Reading a minibinder interface with an SRPBCC domain-containing protein

A tryptophan sits in a loop of the target, an SRPBCC domain-containing protein from Gammaproteobacteria. Beside it are an isoleucine and, on a nearby strand, a phenylalanine, with small polar residues and acidic side chains elsewhere in the site.

Target sequence: MEFFAEIQNVDLDADGLKHLLKIENLASLCDSISTVVSHGEDGGVMFCIWGEFEVRRDEIRYGVRFSLPNCPNALAWTVTFDEASKSAVIHCTIDRKEHDEDFVASIREFVDGWSEGILKASRNNT

Starting minibinder, 85 residues: NRYPKLEKKIKKALRKLFKENADFFKKLGLDQVSYTKRFINSPLFKEFVKTASKEALQEFLDYLQSGEDPTPFDVFRMFMKLLKQ

The predicted pose of the binder on its target:
């Protein structure tokens, strides 16, 4: 299953997103992440709406990919910058065909929960 | 902390609510016991009980004990909402 959100009017570029989207910042950037328990360059541990998970960070051409390696549903998401629209795109995938309604709603909320934090943080970088 | 009786009531209400919703966690492949332990021992929960007003702590307790039967995810949402204030 796939979930998309687009954050309009982001005053950053792809390199700006890469600098912002570090594991240590995840709790301030996403409403569904309460705590970053530990972090390093490419890995960490966070407590979120679904519980405590290891999180991995990989840079990609126009942004960052995050993944939960111990998640039974293989949850992963990217945050990428679209230069043409000056927007950040959140793309989340899970490795299941059918899911519980509460779980699906929580993923939709997770994907939508980046906009306030990213917009606030983008203003502070200008 | 400033309100130890209220903190104890909140922790007790959280444990009760999450335990009563064990099937909710099970259907999602989540561990209810681990979730409860991590929530109560999280740095943000500790900061909330240390620094929140008596009114905010009481509001959270009243929510946990409401007749509306909030899900564990609803509890997480309310907690994060109260932290943003």
């Amino acid at each position: 299953m796939e979930f998309f959100a687009e954050i309009q009017n982001v005053d950053l570029d792809a390199d700006g997103l890469k600098h912002l989207l570090k594991i240590e910042n995840l709790a301030s950037l996403c409403d569904s992440i309460s705590t970053v328990v530990s972090h390093g360059e490419d890995g960490g541990v966070m407590f979120c709406i679904w519980g405590e998970f290891e999180v991995r960070r990989d840079e990609i051409r126009y942004g960052v990919r995050f993944s939960l390696p111990n998640c039974p549903n293989a949850l992963a998401w990217t945050v990428t910058f679209d230069e043409a629209s000056k927007s950040a795109v959140i793309h989340c995938t899970i490795d299941r065909k059918e899911h519980d309604e509460d779980f699906v709603a929580s993923i939709r909320e997770f994907v939508d929960g980046w906009s306030e934090g990213i917009l606030k943080a983008s203003r502070n970088n200008t | 902390n400033r309100y130890p009786k209220l903190e104890k009531k909140i922790k007790k209400a959280l444990r009760k609510l999450f335990k009563e919703n064990a099937d909710f966690f099970k259907k999602l492949g989540l561990d209810q016991v681990s979730y409860t332990k991590r929530f109560i021992n999280s740095p943000l929960f500790k900061e909330f009980v240390k620094t929140a007003s008596k009114e905010a702590l009481q509001e959270f307790l009243d929510y946990l004990q409401s007749g509306e039967d909030p899900t564990p995810f609803d509890v997480f949402r309310m907690f994060m909402k109260l932290l943003k204030q």

The binder faces this site mainly with helices 1, 2 and 5 and the start of helix 3. Each step makes one or more substitutions in the best design so far and is judged against that design. However plausible they look, the structures and binding effects are all computed, not measured.

Step 1. Binder V33, in helix 2, has no lasting contact with the target. What happens when V33E puts a negative charge there?

Result: The substitution is predicted to improve binding and is carried forward. E33 makes no lasting contact either, so the interface does not explain the gain. Glutamate may simply suit a helix better than β-branched valine does.

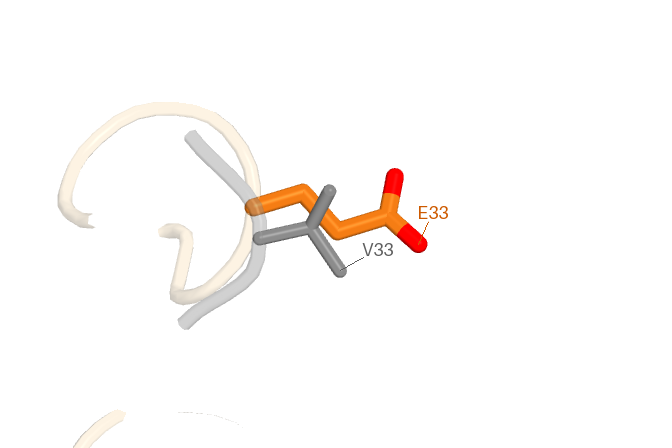
V33E, with the old side chain gray and the new one orange; target residues, blue in close-ups, are too distant to appear here. These views use one predicted model apiece and draw its polar contacts as dashes; the discussion ignores those that don't recur across predictions.

Step 2. Binder K27, in helix 1, forms salt bridges with target D100 and D102 and a backbone hydrogen bond with R96. How does K27Y fare?

Result: Predicted binding is much weaker, and K27 stays. Tyrosine keeps the backbone bond and still touches D100, but the salt bridges disappear, and binder F24 and L28 lose their contacts with the same aspartates. A neutral ring probably fits this acidic patch less well than a flexible, positive side chain.

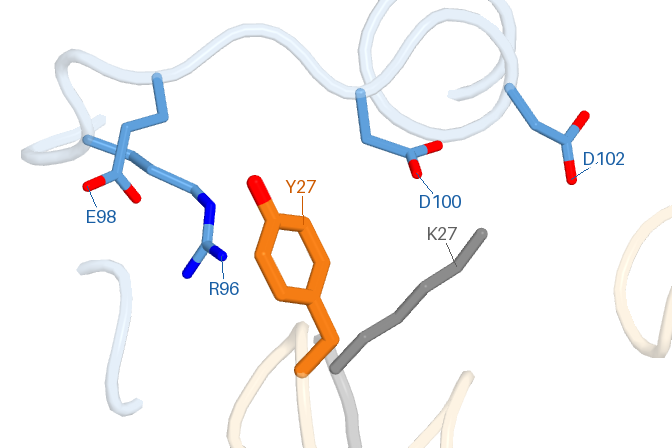
K27Y beside target R96, E98, D100 and D102.

Step 3. In helix 2, binder Y35 lies against target F47, I49, W50 and G51 and hydrogen-bonds to the I49 backbone. What follows from Y35G?

Result: This is predicted to be severely damaging and is set aside. The variant cannot be placed reliably on the target, so its contacts are unknown. Glycine removes both ring and hydroxyl, and may also loosen the helix.

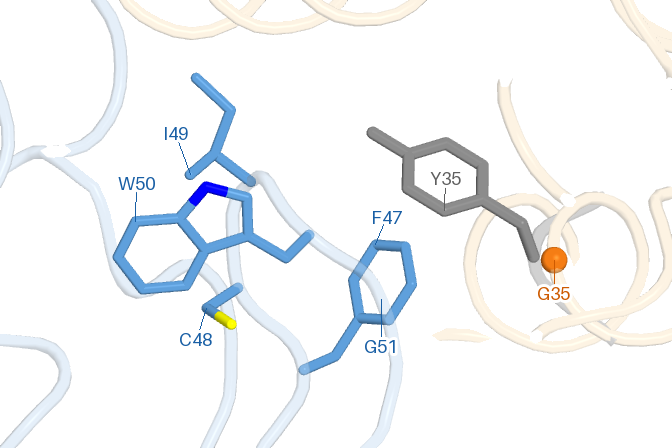
Y35G laid onto the earlier design's pose, with target F47, C48, I49, W50 and G51.

Step 4. Leucine is hydrophobic and sits comfortably in helices. What does Y35L do where the binder's tyrosine meets target F47 and the W50 loop?

Result: It is computed to be strongly unfavorable, so Y35 remains. L35 finds no stable partner and the binder shifts. Its L30 now meets target P72 and its L44 meets target T35 and F47, while helix 1 loses contacts with the acidic patch. Hydrophobicity alone seems insufficient at this position.

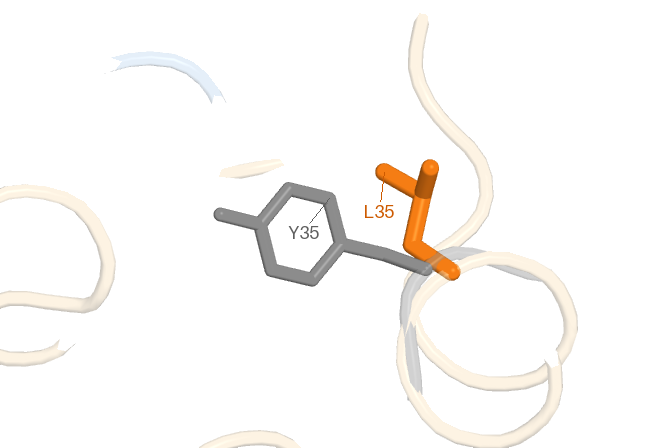
Y35L, with the old binder laid onto the new pose and no target residue near enough to draw.

Step 5. Binder R38, in helix 2, touches target V37 and F47 and forms a salt bridge with E52, while binder A56, in helix 4, has no regular partner. What is the effect of R38G/A56K?

Result: The pair is predicted to be advantageous, and both join V33E in the best design so far. G38 only grazes F47 and E52, and K56 does not engage the target. Elsewhere, binder L28 gains a backbone hydrogen bond to target R96, and binder F73 reaches target D102. The binder may settle differently without the arginine, but neither substitution is tested alone, so neither can take the credit.

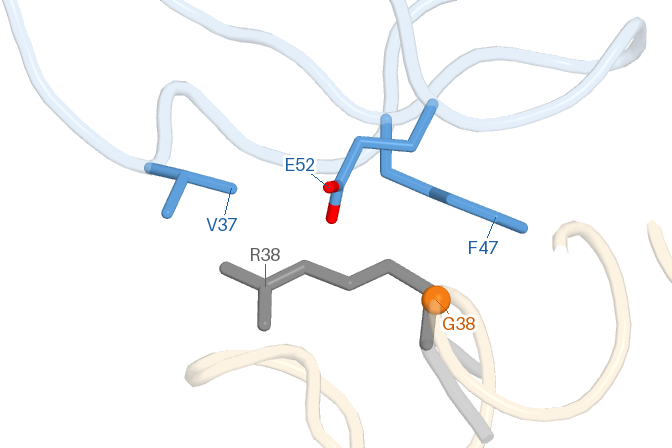
R38G with target V37, F47 and E52.

Step 6. Binder R77, in helix 5, rests against target I49 and pairs its charge with E109. How does R77P compare?

Result: Proline is predicted to impair binding and is not kept. It still touches E109, but the salt bridge and the I49 contact are gone, and binder K27, L30 and F73 also lose interactions. Because proline lacks the backbone NH that a helix uses, distortion may add to the cost of losing the charge.

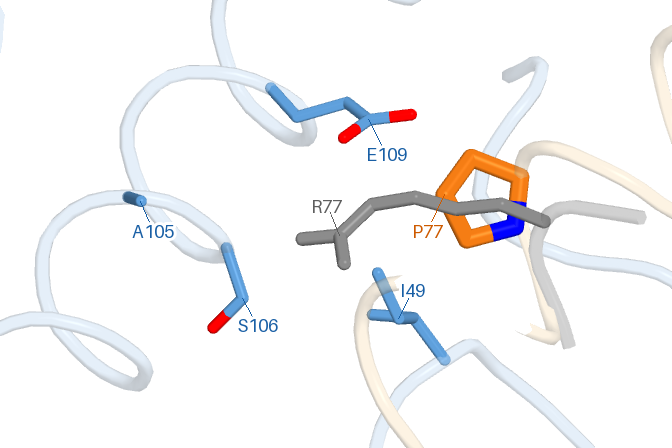
R77P among target I49, A105, S106 and E109.

Step 7. Binder Q65 lies in helix 4, without a persistent target contact. What comes of the more hydrophobic Q65L?

Result: Predicted binding is essentially unchanged, and the design keeps Q65. Leucine also stays clear of the target, which probably explains why the change in polarity matters so little.

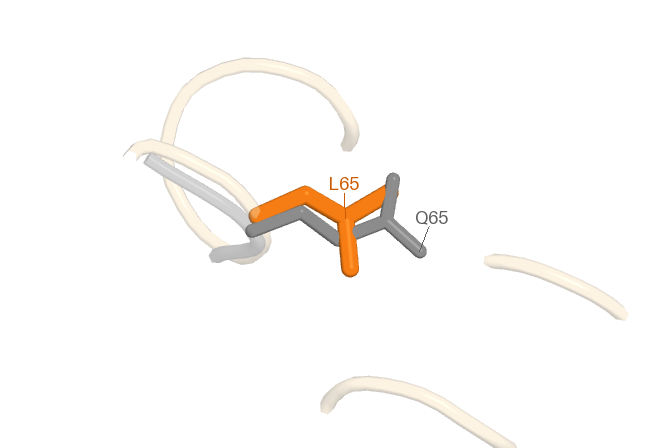
Q65L, with no target residue close enough to be shown.

Step 8. Binder F39, in helix 2, leans on target F47. What happens when F39W enlarges the ring?

Result: The substitution is computed to be unfavorable and is dropped. W39 still meets F47, but binder Y35 loses touch with target F47 and I49, and binder L30 with target W50. The bulky indole may crowd Y35, one helical turn away.

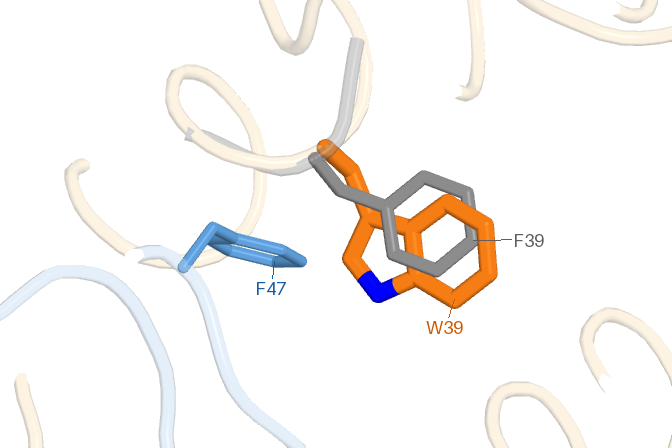
F39W next to target F47.

Step 9. How does F39M fare, trading the same binder ring against target F47 for a flexible, nonpolar chain?

Result: Methionine is predicted to be tolerated, with no clear gain, so F39 stays. M39 maintains the F47 contact, suggesting that this position does not require an aromatic ring.

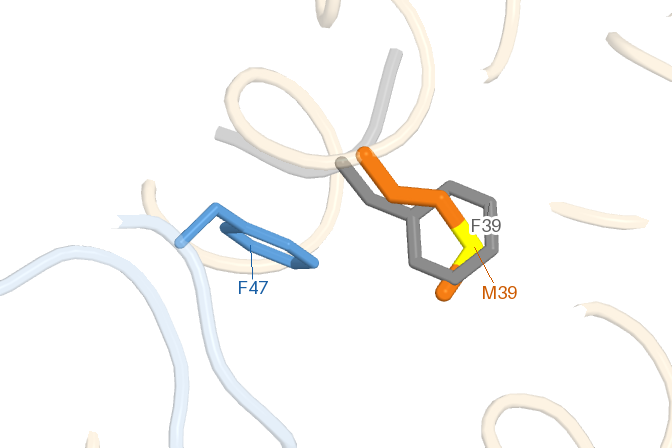
F39M next to target F47.

Step 10. Binder F39 touches target F47, and binder R77 touches target I49 while forming a salt bridge with E109. What does F39D/R77M do?

Result: Together they are predicted to diminish binding sharply, and neither is kept. D39 has no lasting target contact. M77 touches target D31, S32, I49 and E109 but cannot form a salt bridge. The lost nonpolar contact, the lost charge pair or both could be responsible, and this variant cannot separate them.

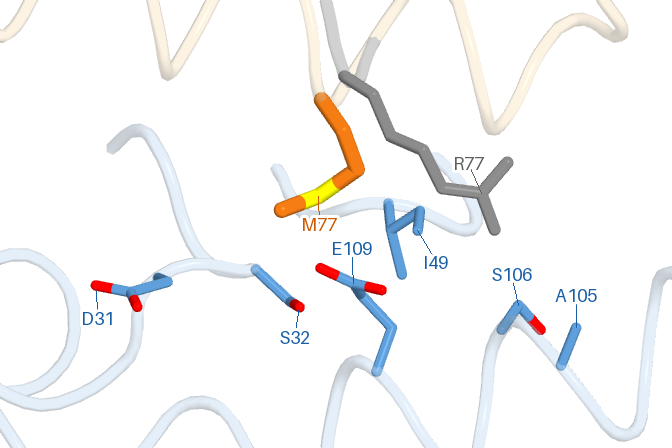
R77M with target D31, S32, I49, A105, S106 and E109.

Step 11. F39Y adds a hydroxyl to the binder ring that faces target F47. What difference does it make?

Result: Predicted binding stays about level, and F39 is retained. Y39 holds the F47 contact, although binder R77 slips off target I49. Along with methionine and tryptophan, this suggests room for a largely nonpolar side chain of roughly phenylalanine's size.

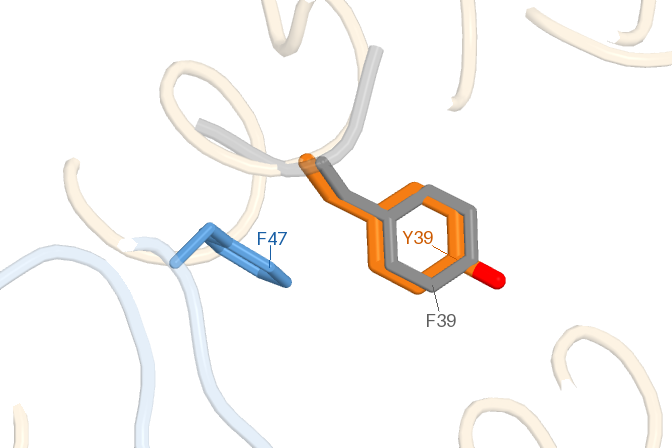
F39Y next to target F47.

Step 12. From helix 5, binder F76 contacts target S32, S34, F47, C48 and I49. How does the design respond to F76L?

Result: Predicted binding is far weaker, so F76 stays. Leucine merely brushes F47 and I49, and binder K27, L28 and L30 lose interactions farther along the interface. It apparently lacks the reach and flat surface needed to span this patch.

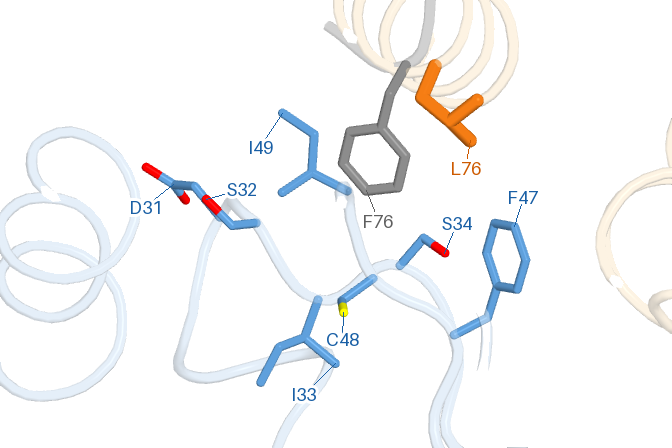
F76L with target residues including S32, S34, F47, C48 and I49.

Step 13. Binder G29, in a loop, skims target P72 and R96, while binder F73, in helix 5, lies against target I49, W50, D102 and S106. What follows from G29N/F73V?

Result: The combination is computed to be highly unfavorable and is discarded. N29 makes fuller contact with P72, but V73 retains only I49, and helix 1 loses interactions with target D102 and R96. Removing the ring beside W50 is a plausible cause, though replacing a flexible loop glycine could also contribute.

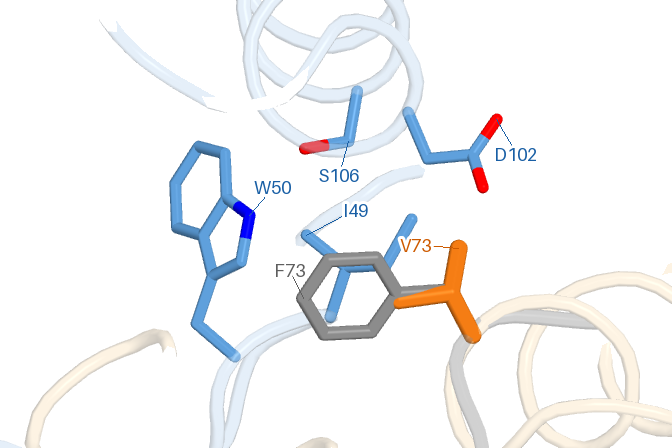
F73V with target I49, W50, D102 and S106.

Step 14. Binder Y35 combines a hydrogen bond to the target's I49 backbone with contacts to F47 and the W50 loop. What does Y35N do with its small polar amide?

Result: It is predicted to impair binding greatly, and Y35 remains. N35 hydrogen-bonds to the backbone of target G51 but loses the tyrosine's packing. Taken with glycine and leucine, this suggests that the site favors a long aromatic side chain that can pack and hydrogen-bond at once.

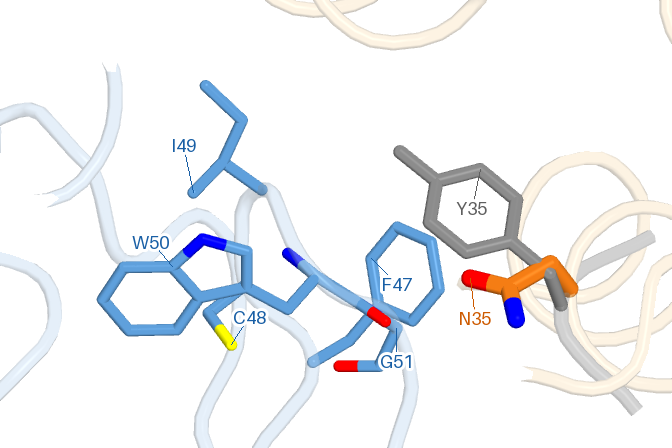
Y35N with target F47, C48, I49, W50 and G51.

Step 15. Neither binder L17, in helix 1, nor binder Q32, in helix 2, consistently touches the target. How does L17F/Q32E turn out?

Result: The pair is computed to be roughly neutral and is not carried forward. Neither new side chain engages the target, which fits the lack of an effect.

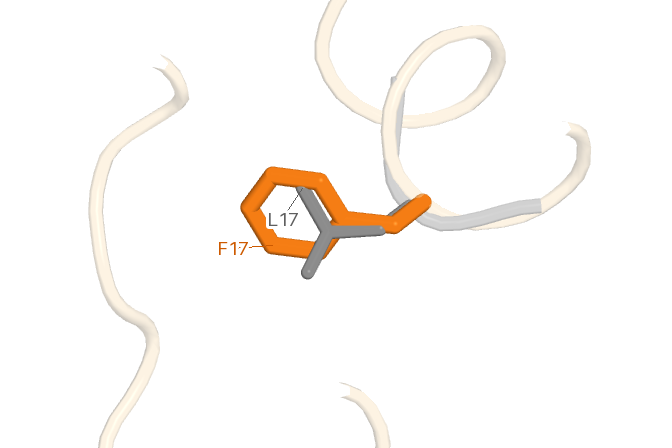
L17F, with no target residue within drawing range.

Step 16. Binder S42, in the loop between helices 2 and 3, makes only glancing contact with target T35. What happens with S42Q?

Result: Glutamine is predicted to boost binding and becomes part of the best design so far. Q42 hydrogen-bonds to target S34 and rests against T35 and F47. Its extra length probably carries a polar group across a gap that serine cannot bridge.

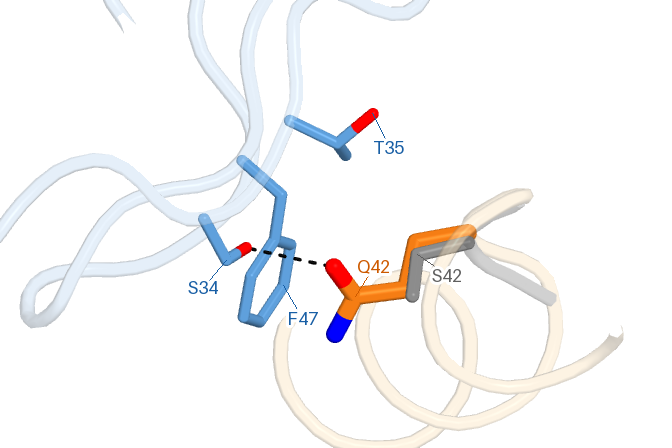
S42Q with target S34, T35 and F47.

Step 17. Nearby, binder L44 in helix 3 touches target S34. What is the effect of L44Y?

Result: Predicted binding is weaker, and L44 stays. Y44 touches target T35 as well as S34, so the contacts alone do not account for the decline. The larger ring may be awkward to accommodate.

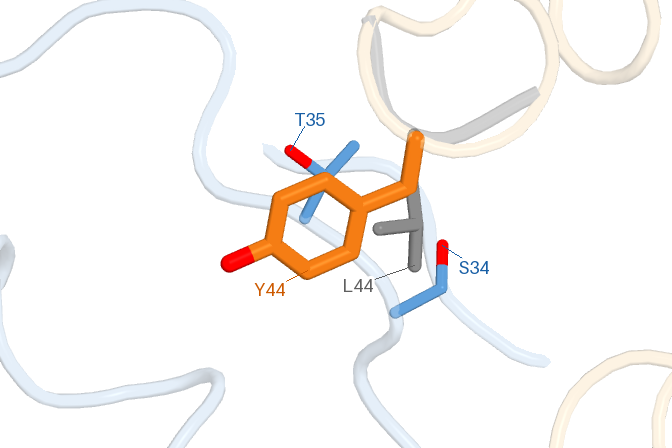
L44Y beside target S34 and T35.

Step 18. Binder L28, in helix 1, contacts target D100 and F103 and makes a backbone hydrogen bond to target N73. How does L28N compare?

Result: It is predicted to be tolerated, with about the same binding, and L28 is retained. N28 preserves the N73 bond and F103 contact and adds a hydrogen bond to the D100 backbone. Binder F73 also reaches F103, while binder K27 loses its salt bridge to target D102. These gains and losses may balance.

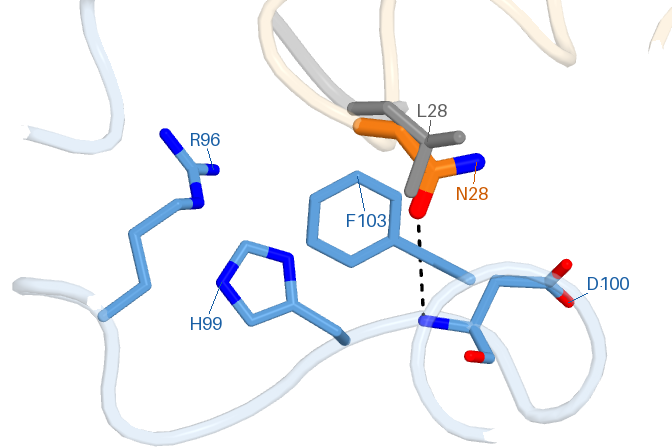
L28N with target R96, H99, D100 and F103.

Step 19. The target patch under binder F76 includes polar S32 and S34 as well as F47, C48 and I49. What does F76S do there?

Result: Serine is predicted to be damaging, so F76 remains. S76 scarcely reaches F47 and I49, again suggesting that a smaller side chain leaves the patch uncovered. The contacts do not explain why the penalty is milder than for leucine, which is compared with an earlier design.

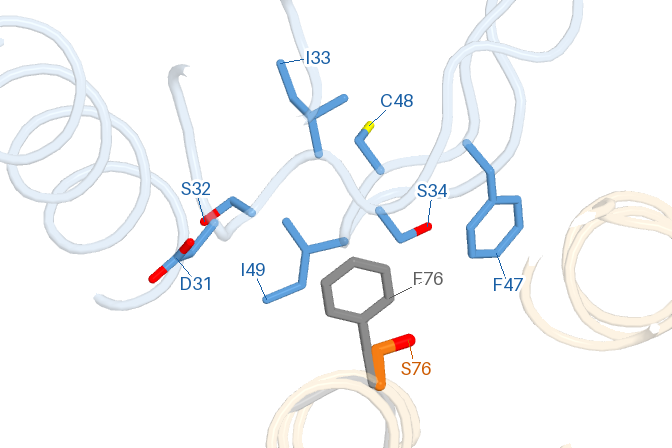
F76S with target residues including S32, S34, F47, C48 and I49.

The best design overall is the one from step 16, carrying V33E/R38G/S42Q/A56K. Its predicted binding is much stronger than that of the start, and its interface is modelled with confidence.

Final sequence: NRYPKLEKKIKKALRKLFKENADFFKKLGLDQESYTKGFINQPLFKEFVKTASKEKLQEFLDYLQSGEDPTPFDVFRMFMKLLKQ

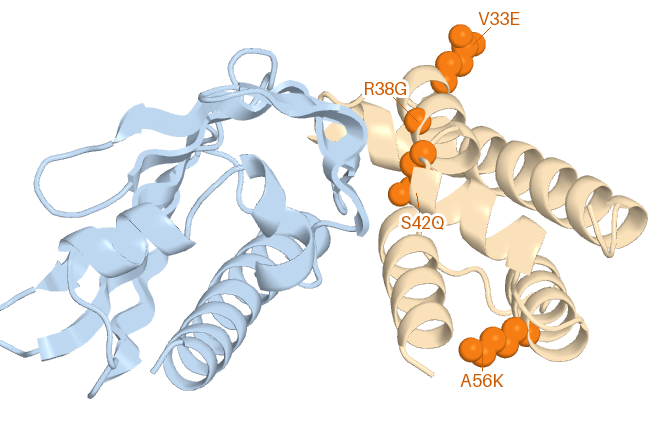
The final complex, with the target pale blue, the binder pale orange and the side chains that differ from the start as orange spheres.

What does this target want from a binder? The predictions favor aromatic side chains around target F47, I49 and W50. Binder Y35 supplies a ring and a hydrogen bond to the target backbone, while binder F76 reaches from target S32 and S34 across to I49. Every smaller replacement tried at these two positions is predicted to weaken binding. Binder F73 appears to belong with them, although it is only changed as part of a pair. Binder position 39 accepts phenylalanine, methionine or tyrosine, but disfavors the bulkier tryptophan.

Around this center, the predictions favor keeping binder K27 opposite target D100 and D102, and binder R77 opposite target E109, with a glutamine at binder position 42 to reach target S34. Binder position 28 takes leucine or asparagine. Not every salt bridge needs preserving, since the best design does without the one to target E52. The changes to avoid are shrinking the central rings, putting proline at position 77 in helix 5, and placing tyrosine at binder position 27 or 44.